Designing a Minibinder for a Kaistia DUF2188 Protein

The target is a DUF2188 domain-containing protein from Kaistia.

Target sequence: MFDSAVYYVQPNEDRGYAIVSQSGSQIGAFTSHDVAVSMAKHLGHSAAELGMAARVFERSAENEETLVYERWPIRVADLPWDAVTD

Starting binder sequence: SIEKKHILAGLELAATMDFKDFRASLSKKSLKKLMRLSRRIRRQVRKLMKGYSKKKLKDLKKTMRKFIAEMAKQKGDFDFGFNKNNAFMKVLAQ

The predicted pose of the binder on its target:
């Protein structure tokens, strides 16, 4: 059974970047784009260690979304053996 | 389930201490405290994953609140914004 964790890195008001959860709630805000992206990727990695399918998107000011990180869960106990896909 | 949301949120908070740039932005005192609290959160998450109890969840939430309180003192490049619309604050209100 797959659970998903999705994070968005997006422009934050006048400056900087926010990490937002799938529900729209803000996880944090950062002045550096690289820091925001790196932190979001690590959150996705941590979620994948819990057995969740993790995705991180960058969202433009026009709400265009680009996938920048994806990790499938590796924990064998959390996945049906015959349901594993690339 | 409610415990999965708290488990994920706890792990997310603890994972902030894995970032070199964030650690470098902290005072020596705050770094030591947050590192200690992050290890406690990870241990509490592991215990909760082994079997749910109200006590385990209460203990995790208490540690998360202490972590957030220390993080909220930090200003500058890492503004998490722990207001009512913050993802961690919403989880802790449940």

The structures described here are computed, and every effect on binding comes from a calculated interface score rather than an experiment.

1. Problem: Binder Phe19, in the loop after helix 1, lies against target Ser38, Met39 and His42. What follows from changing phenylalanine 19 to serine? Solution: The mutant is a far better predicted binder and becomes the working design. Ser19 touches only Met39, while binder Leu8 gains contact with target Leu50, and binder Asp21 with target Val35. Removing the bulky ring may let the neighboring helices settle closer to the target.

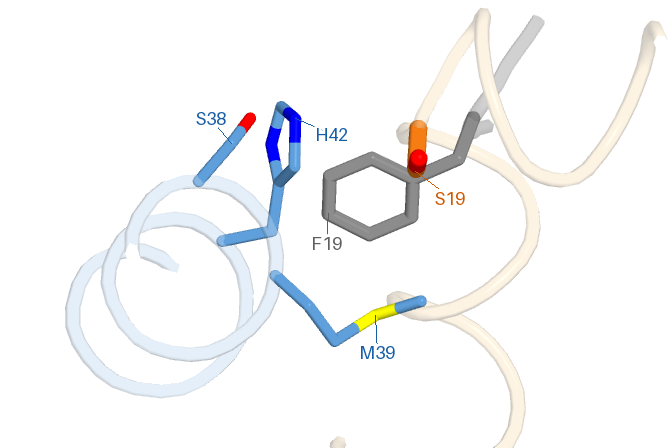
Phenylalanine 19 to serine, with the old side chain gray, the new one orange, and target Ser38, Met39 and His42 blue. Throughout, dashed lines are the polar contacts of just the one model drawn; the text counts only contacts that most of the models share.

2. Problem: In helix 1, binder Leu8 nestles among target Ala47, Leu50 and Met52. How does leucine 8 to isoleucine fare? Solution: It ranks far lower than the working design, so leucine stays. Ile8 keeps Met52 and reaches target Trp81 but loses Ala47 and Leu50. Branching next to the backbone probably gives the wrong shape for this hydrophobic patch.

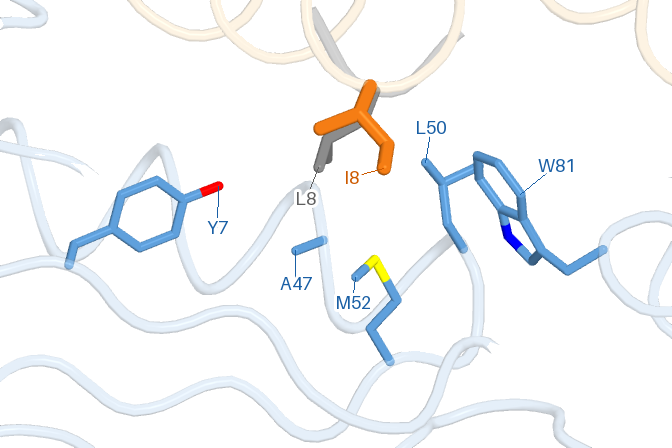
Leucine 8 to isoleucine, beside target Tyr7, Ala47, Leu50, Met52 and Trp81.

3. Problem: Binder Lys4, in helix 1, forms a salt bridge with target Asp3 and rests on target Trp81. What does lysine 4 to isoleucine do? Solution: The mutation is predicted to impair binding and is dropped. Ile4 finds no lasting partner, presumably because it lacks lysine's reach and positive charge.

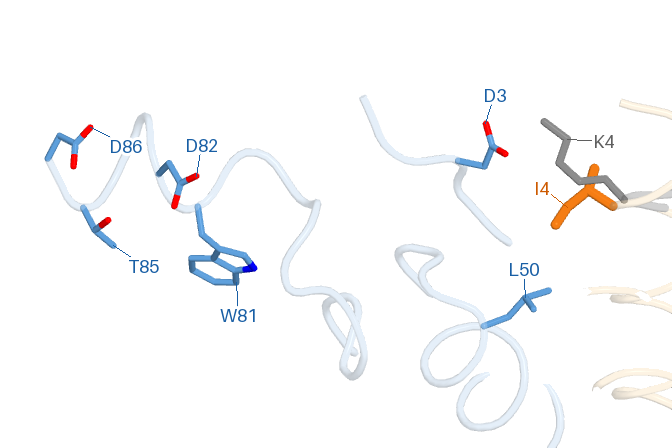
Lysine 4 to isoleucine, with target residues including Asp3, Trp81 and Asp82.

4. Problem: Binder Ala87, in helix 5, touches target Ser25 and shares a backbone hydrogen bond with target Gln26. What comes of alanine 87 to tyrosine? Solution: This mutant ranks higher and becomes the working design. Tyr87 preserves those interactions and adds contact with target Ser21 and Ile27. Its broad ring likely covers strand surface that a methyl group leaves exposed.

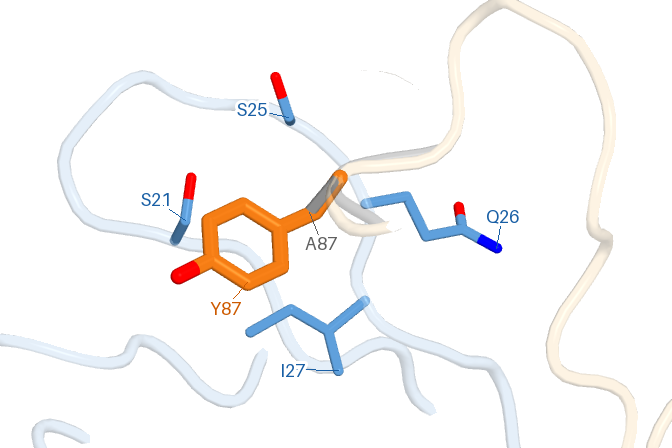
Alanine 87 to tyrosine, beside target Ser21, Ser25, Gln26 and Ile27.

5. Problem: Binder Thr16, in helix 1, leans on target Met39. What is the effect of threonine 16 to isoleucine? Solution: Predicted binding is about the same, and threonine stays. Ile16 still meets Met39, while binder Phe22 loses its contact with that residue. Extra hydrophobicity seems to bring no net benefit here.

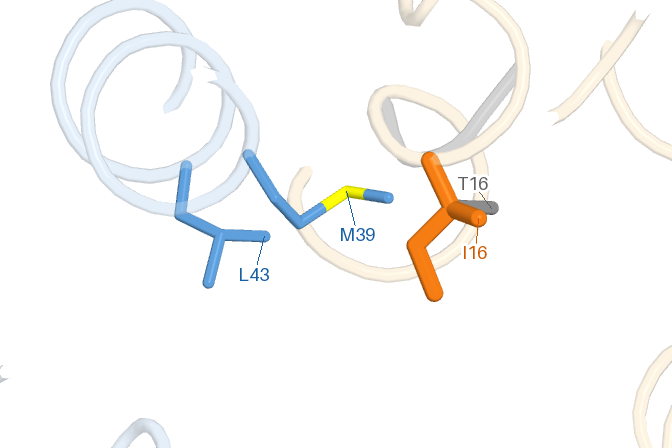
Threonine 16 to isoleucine, near target Met39 and Leu43.

6. Problem: Binder Phe80, in a loop, sits against target Phe30. How does phenylalanine 80 to proline fare? Solution: The mutant is far inferior by the score and is set aside. Pro80 only grazes target Ile27. Binder Phe78 also loses target Val35, and binder Ile7 loses target Trp81. Losing the aromatic pairing probably loosens the loop, and proline's constrained backbone may add strain.

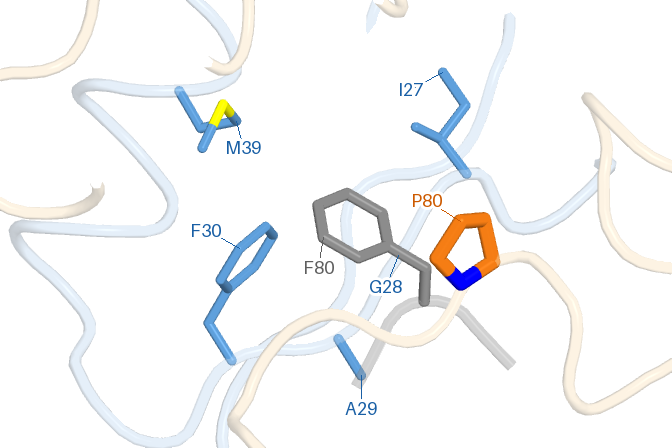
Phenylalanine 80 to proline, with target Ile27, Gly28, Ala29, Phe30 and Met39.

7. Problem: Binder Asp18, at the end of helix 1, contacts target His42 and hydrogen bonds to it through the backbone. What does aspartate 18 to asparagine do? Solution: The ranking hardly moves, so aspartate remains. Asn18 makes the same interactions, suggesting that the negative charge matters little.

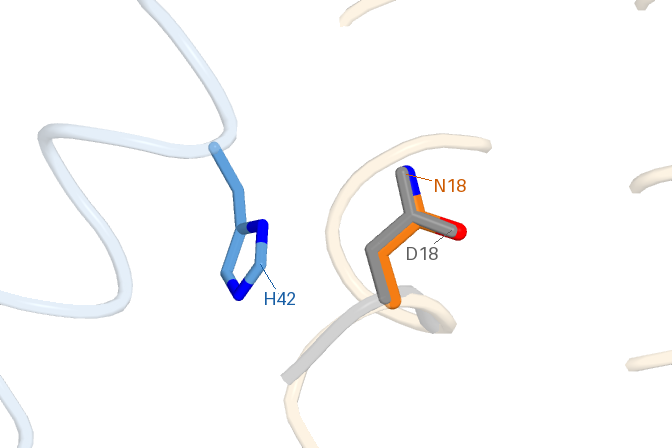
Aspartate 18 to asparagine, next to target His42.

8. Problem: Binder Asn85, in the loop before helix 5, only brushes target Ser25 and Gln26. What follows from asparagine 85 to glutamine? Solution: The mutant is a poorer predicted binder and is not kept. Gln85 skims Gln26, while binder Ile7 loses target Trp81 and binder Asp18 loses its hydrogen bond to target His42. The faint local contacts do not explain the result.

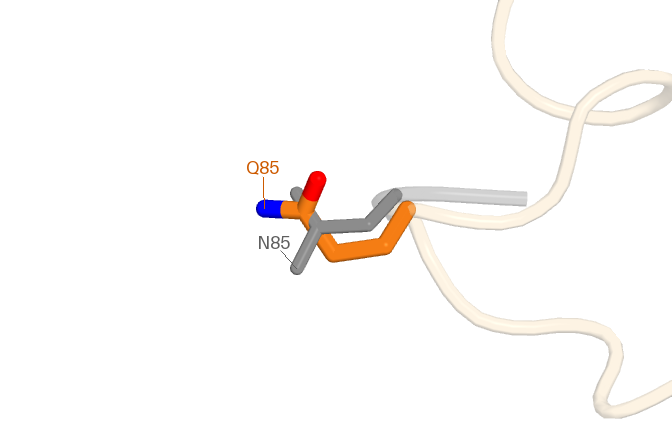
Asparagine 85 to glutamine, with no target residue near enough to draw.

9. Problem: Binder Phe80 meets the ring of target Phe30. What happens on changing phenylalanine 80 to asparagine? Solution: The mutant is predicted to bind far more weakly, and phenylalanine stays. Asn80 makes only glancing contact with target Gly28 and Ala29. Binder Asp77 and Asn86 lose hydrogen bonds to the backbone of target Thr31 and Gln26, respectively, and binder Phe78 loses target Val35. Together with the proline result, this suggests that the aromatic ring anchors the whole loop.

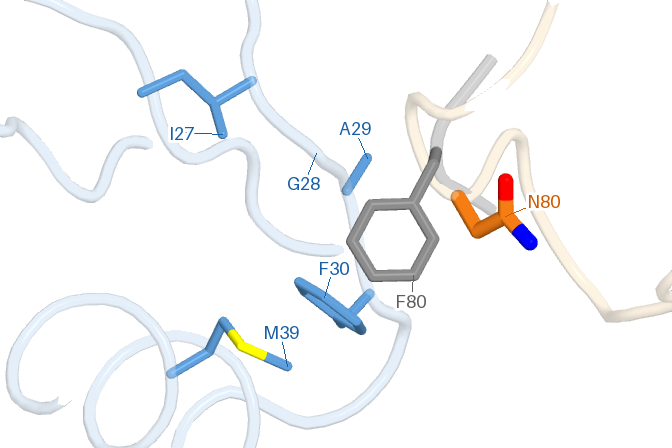
Phenylalanine 80 to asparagine, with target Ile27, Gly28, Ala29, Phe30 and Met39.

10. Problem: Binder Asn85 lies just within reach of target Ser25 and Gln26. How does asparagine 85 to tyrosine fare? Solution: It ranks far lower and is discarded. The mutant cannot be placed reliably on the target, so its contacts are unknown. Since glutamine also ranks lower, the loop may need asparagine's compact size or backbone preferences.

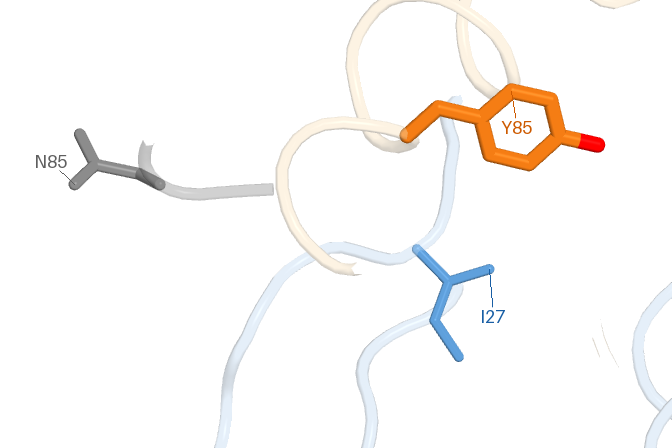
Asparagine 85 to tyrosine, overlaid on the working design's pose near target Ile27.

11. Problem: Binder Tyr87 covers target Ser21, Ser25 and Ile27, and its backbone bonds to that of target Gln26. What comes of tyrosine 87 to asparagine? Solution: The mutation is predicted to impair binding greatly and is not adopted. Asn87 retains these contacts except Ser21, and binder Ile7 loses target Trp81. A small amide probably cannot replace the ring's broad surface.

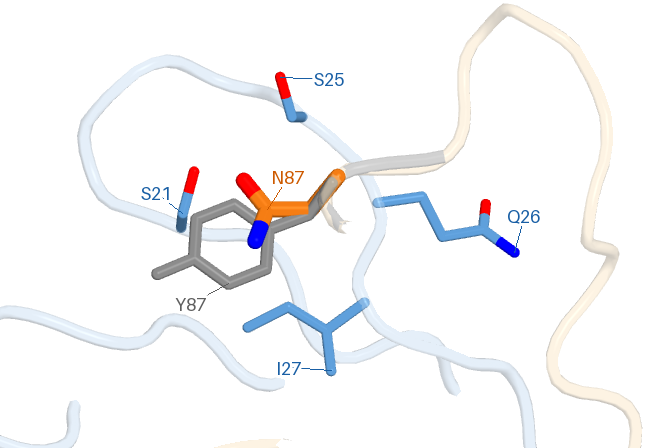
Tyrosine 87 to asparagine, beside target Ser21, Ser25, Gln26 and Ile27.

12. Problem: With binder Tyr87 spread across target Ser21, Ser25 and Ile27, what does tyrosine 87 to glutamine do? Solution: By the score, this mutant is far inferior, so tyrosine remains. Gln87 hydrogen bonds to Ser21 and keeps Ile27 and the backbone bond to target Gln26, but loses Ser25. The added polar bond apparently does not make up for the ring's packing.

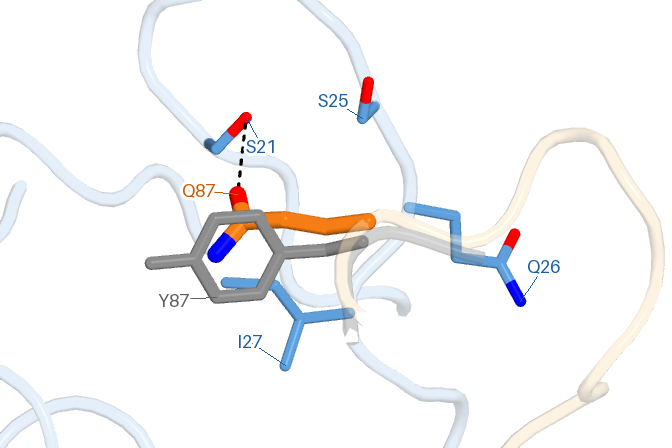
Tyrosine 87 to glutamine, beside target Ser21, Ser25, Gln26 and Ile27.

13. Problem: Binder Leu11, in helix 1, rests against target Leu50. What is the effect of leucine 11 to alanine? Solution: Predicted to bind more tightly, this mutant becomes the working design. Ala11 still touches Leu50, so the contacts do not account for the gain. A small side chain that favors helices may simply fit more comfortably.

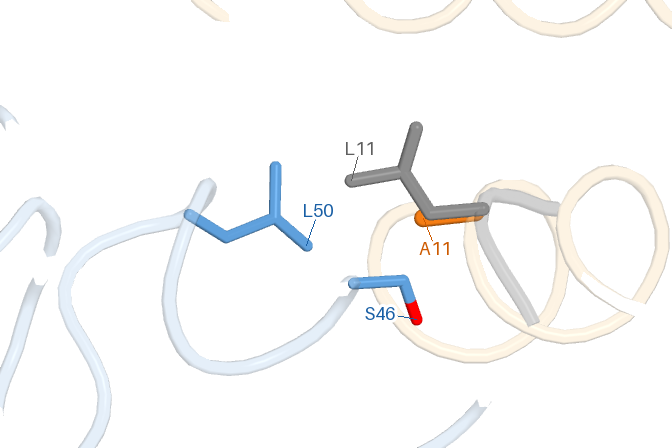
Leucine 11 to alanine, near target Ser46 and Leu50.

14. Problem: Binder Ser19 touches target Met39 from its loop. What follows from serine 19 to phenylalanine, with binder Tyr87 and Ala11 now present? Solution: The reversal gives a far poorer predicted binder, and serine stays. No dependable arrangement of the complex emerges. As in the first mutant's comparison, the ring may crowd the target helix.

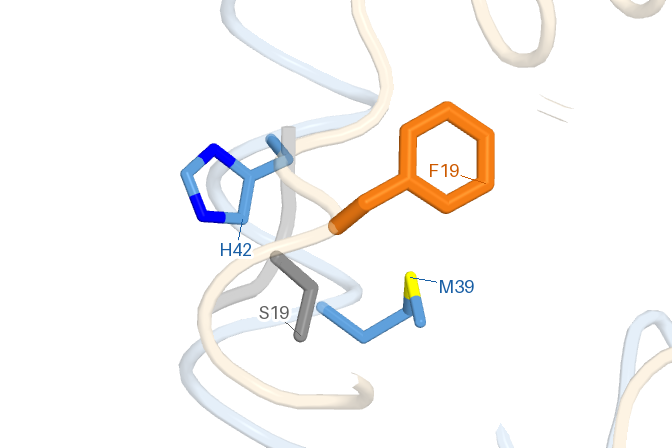
Serine 19 to phenylalanine, overlaid on the working design's pose near target Met39 and His42.

15. Problem: Binder Phe78, in a loop, contacts target Phe30 and Val35. How does phenylalanine 78 to leucine fare? Solution: It ranks about level with the working design and is not carried forward. Leu78 keeps only Phe30, and binder Asp77 loses a hydrogen bond to target Thr31. New contacts, from binder Met49 to target Leu79 and binder Phe80 to target Gly28, may offset those losses.

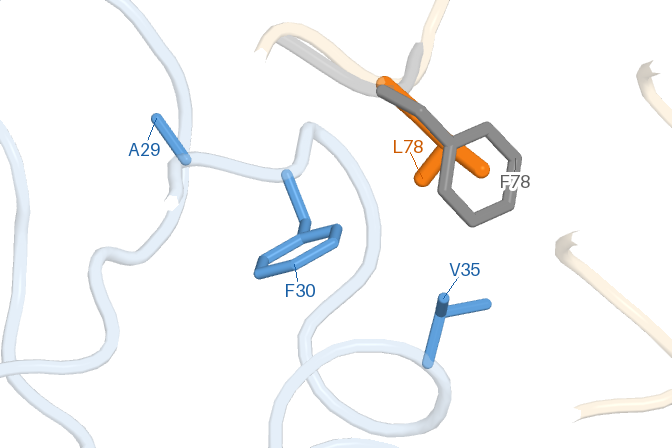
Phenylalanine 78 to leucine, with target Ala29, Phe30 and Val35.

16. Problem: Binder Leu8 fits among target Ala47, Leu50 and Met52. What does leucine 8 to phenylalanine do? Solution: The mutant is predicted to bind more weakly, so leucine is retained. Phe8 loses Ala47. Although binder Ala11 gains a backbone hydrogen bond to target Ser46, binder Lys4 loses a salt bridge with target Asp82, and binder Ile7 parts from target Leu50 and Trp81. The larger ring probably shifts helix 1.

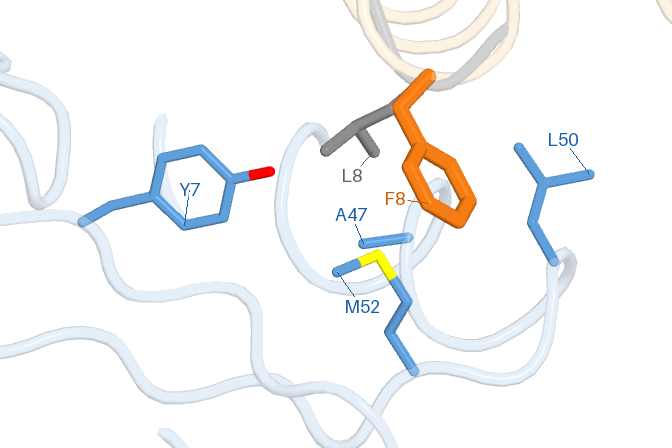
Leucine 8 to phenylalanine, beside target Tyr7, Ala47, Leu50 and Met52.

The best design overall is mutant 13, which combines phenylalanine 19 to serine, alanine 87 to tyrosine and leucine 11 to alanine. It ranks far higher than the start, and its interface is predicted with confidence.

Final binder sequence: SIEKKHILAGAELAATMDSKDFRASLSKKSLKKLMRLSRRIRRQVRKLMKGYSKKKLKDLKKTMRKFIAEMAKQKGDFDFGFNKNNYFMKVLAQ

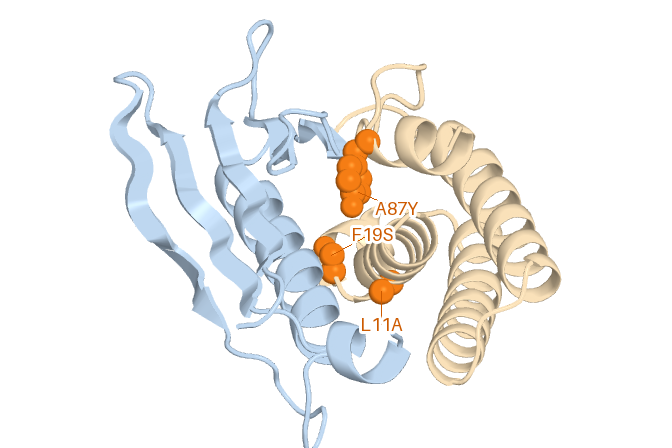
The whole final complex, with the target pale blue, the binder pale orange, and side chains that differ from the start as orange spheres.

Along the target's strands, the predictions favor aromatic side chains on the binder: Phe80 against target Phe30, and Tyr87 across target Ser21, Ser25 and Ile27. Backbone hydrogen bonds from binder Asp77, Asp79 and Tyr87 to target Thr31, Ala29 and Gln26, respectively, line this edge. On the target's helical side, they favor leucine at binder position 8 for the patch of target Ala47, Leu50 and Met52, lysine at position 4 near the target's aspartates, and small residues at positions 11 and 19.

Binder positions 16, 18 and 78 tolerate the modest substitutions tried. The predictions argue against a bulky ring at binder position 19, isoleucine or phenylalanine at 8, isoleucine at 4, and trading the rings at 80 and 87 for smaller side chains. They also favor leaving binder Asn85 in place, despite its slight contact with the target.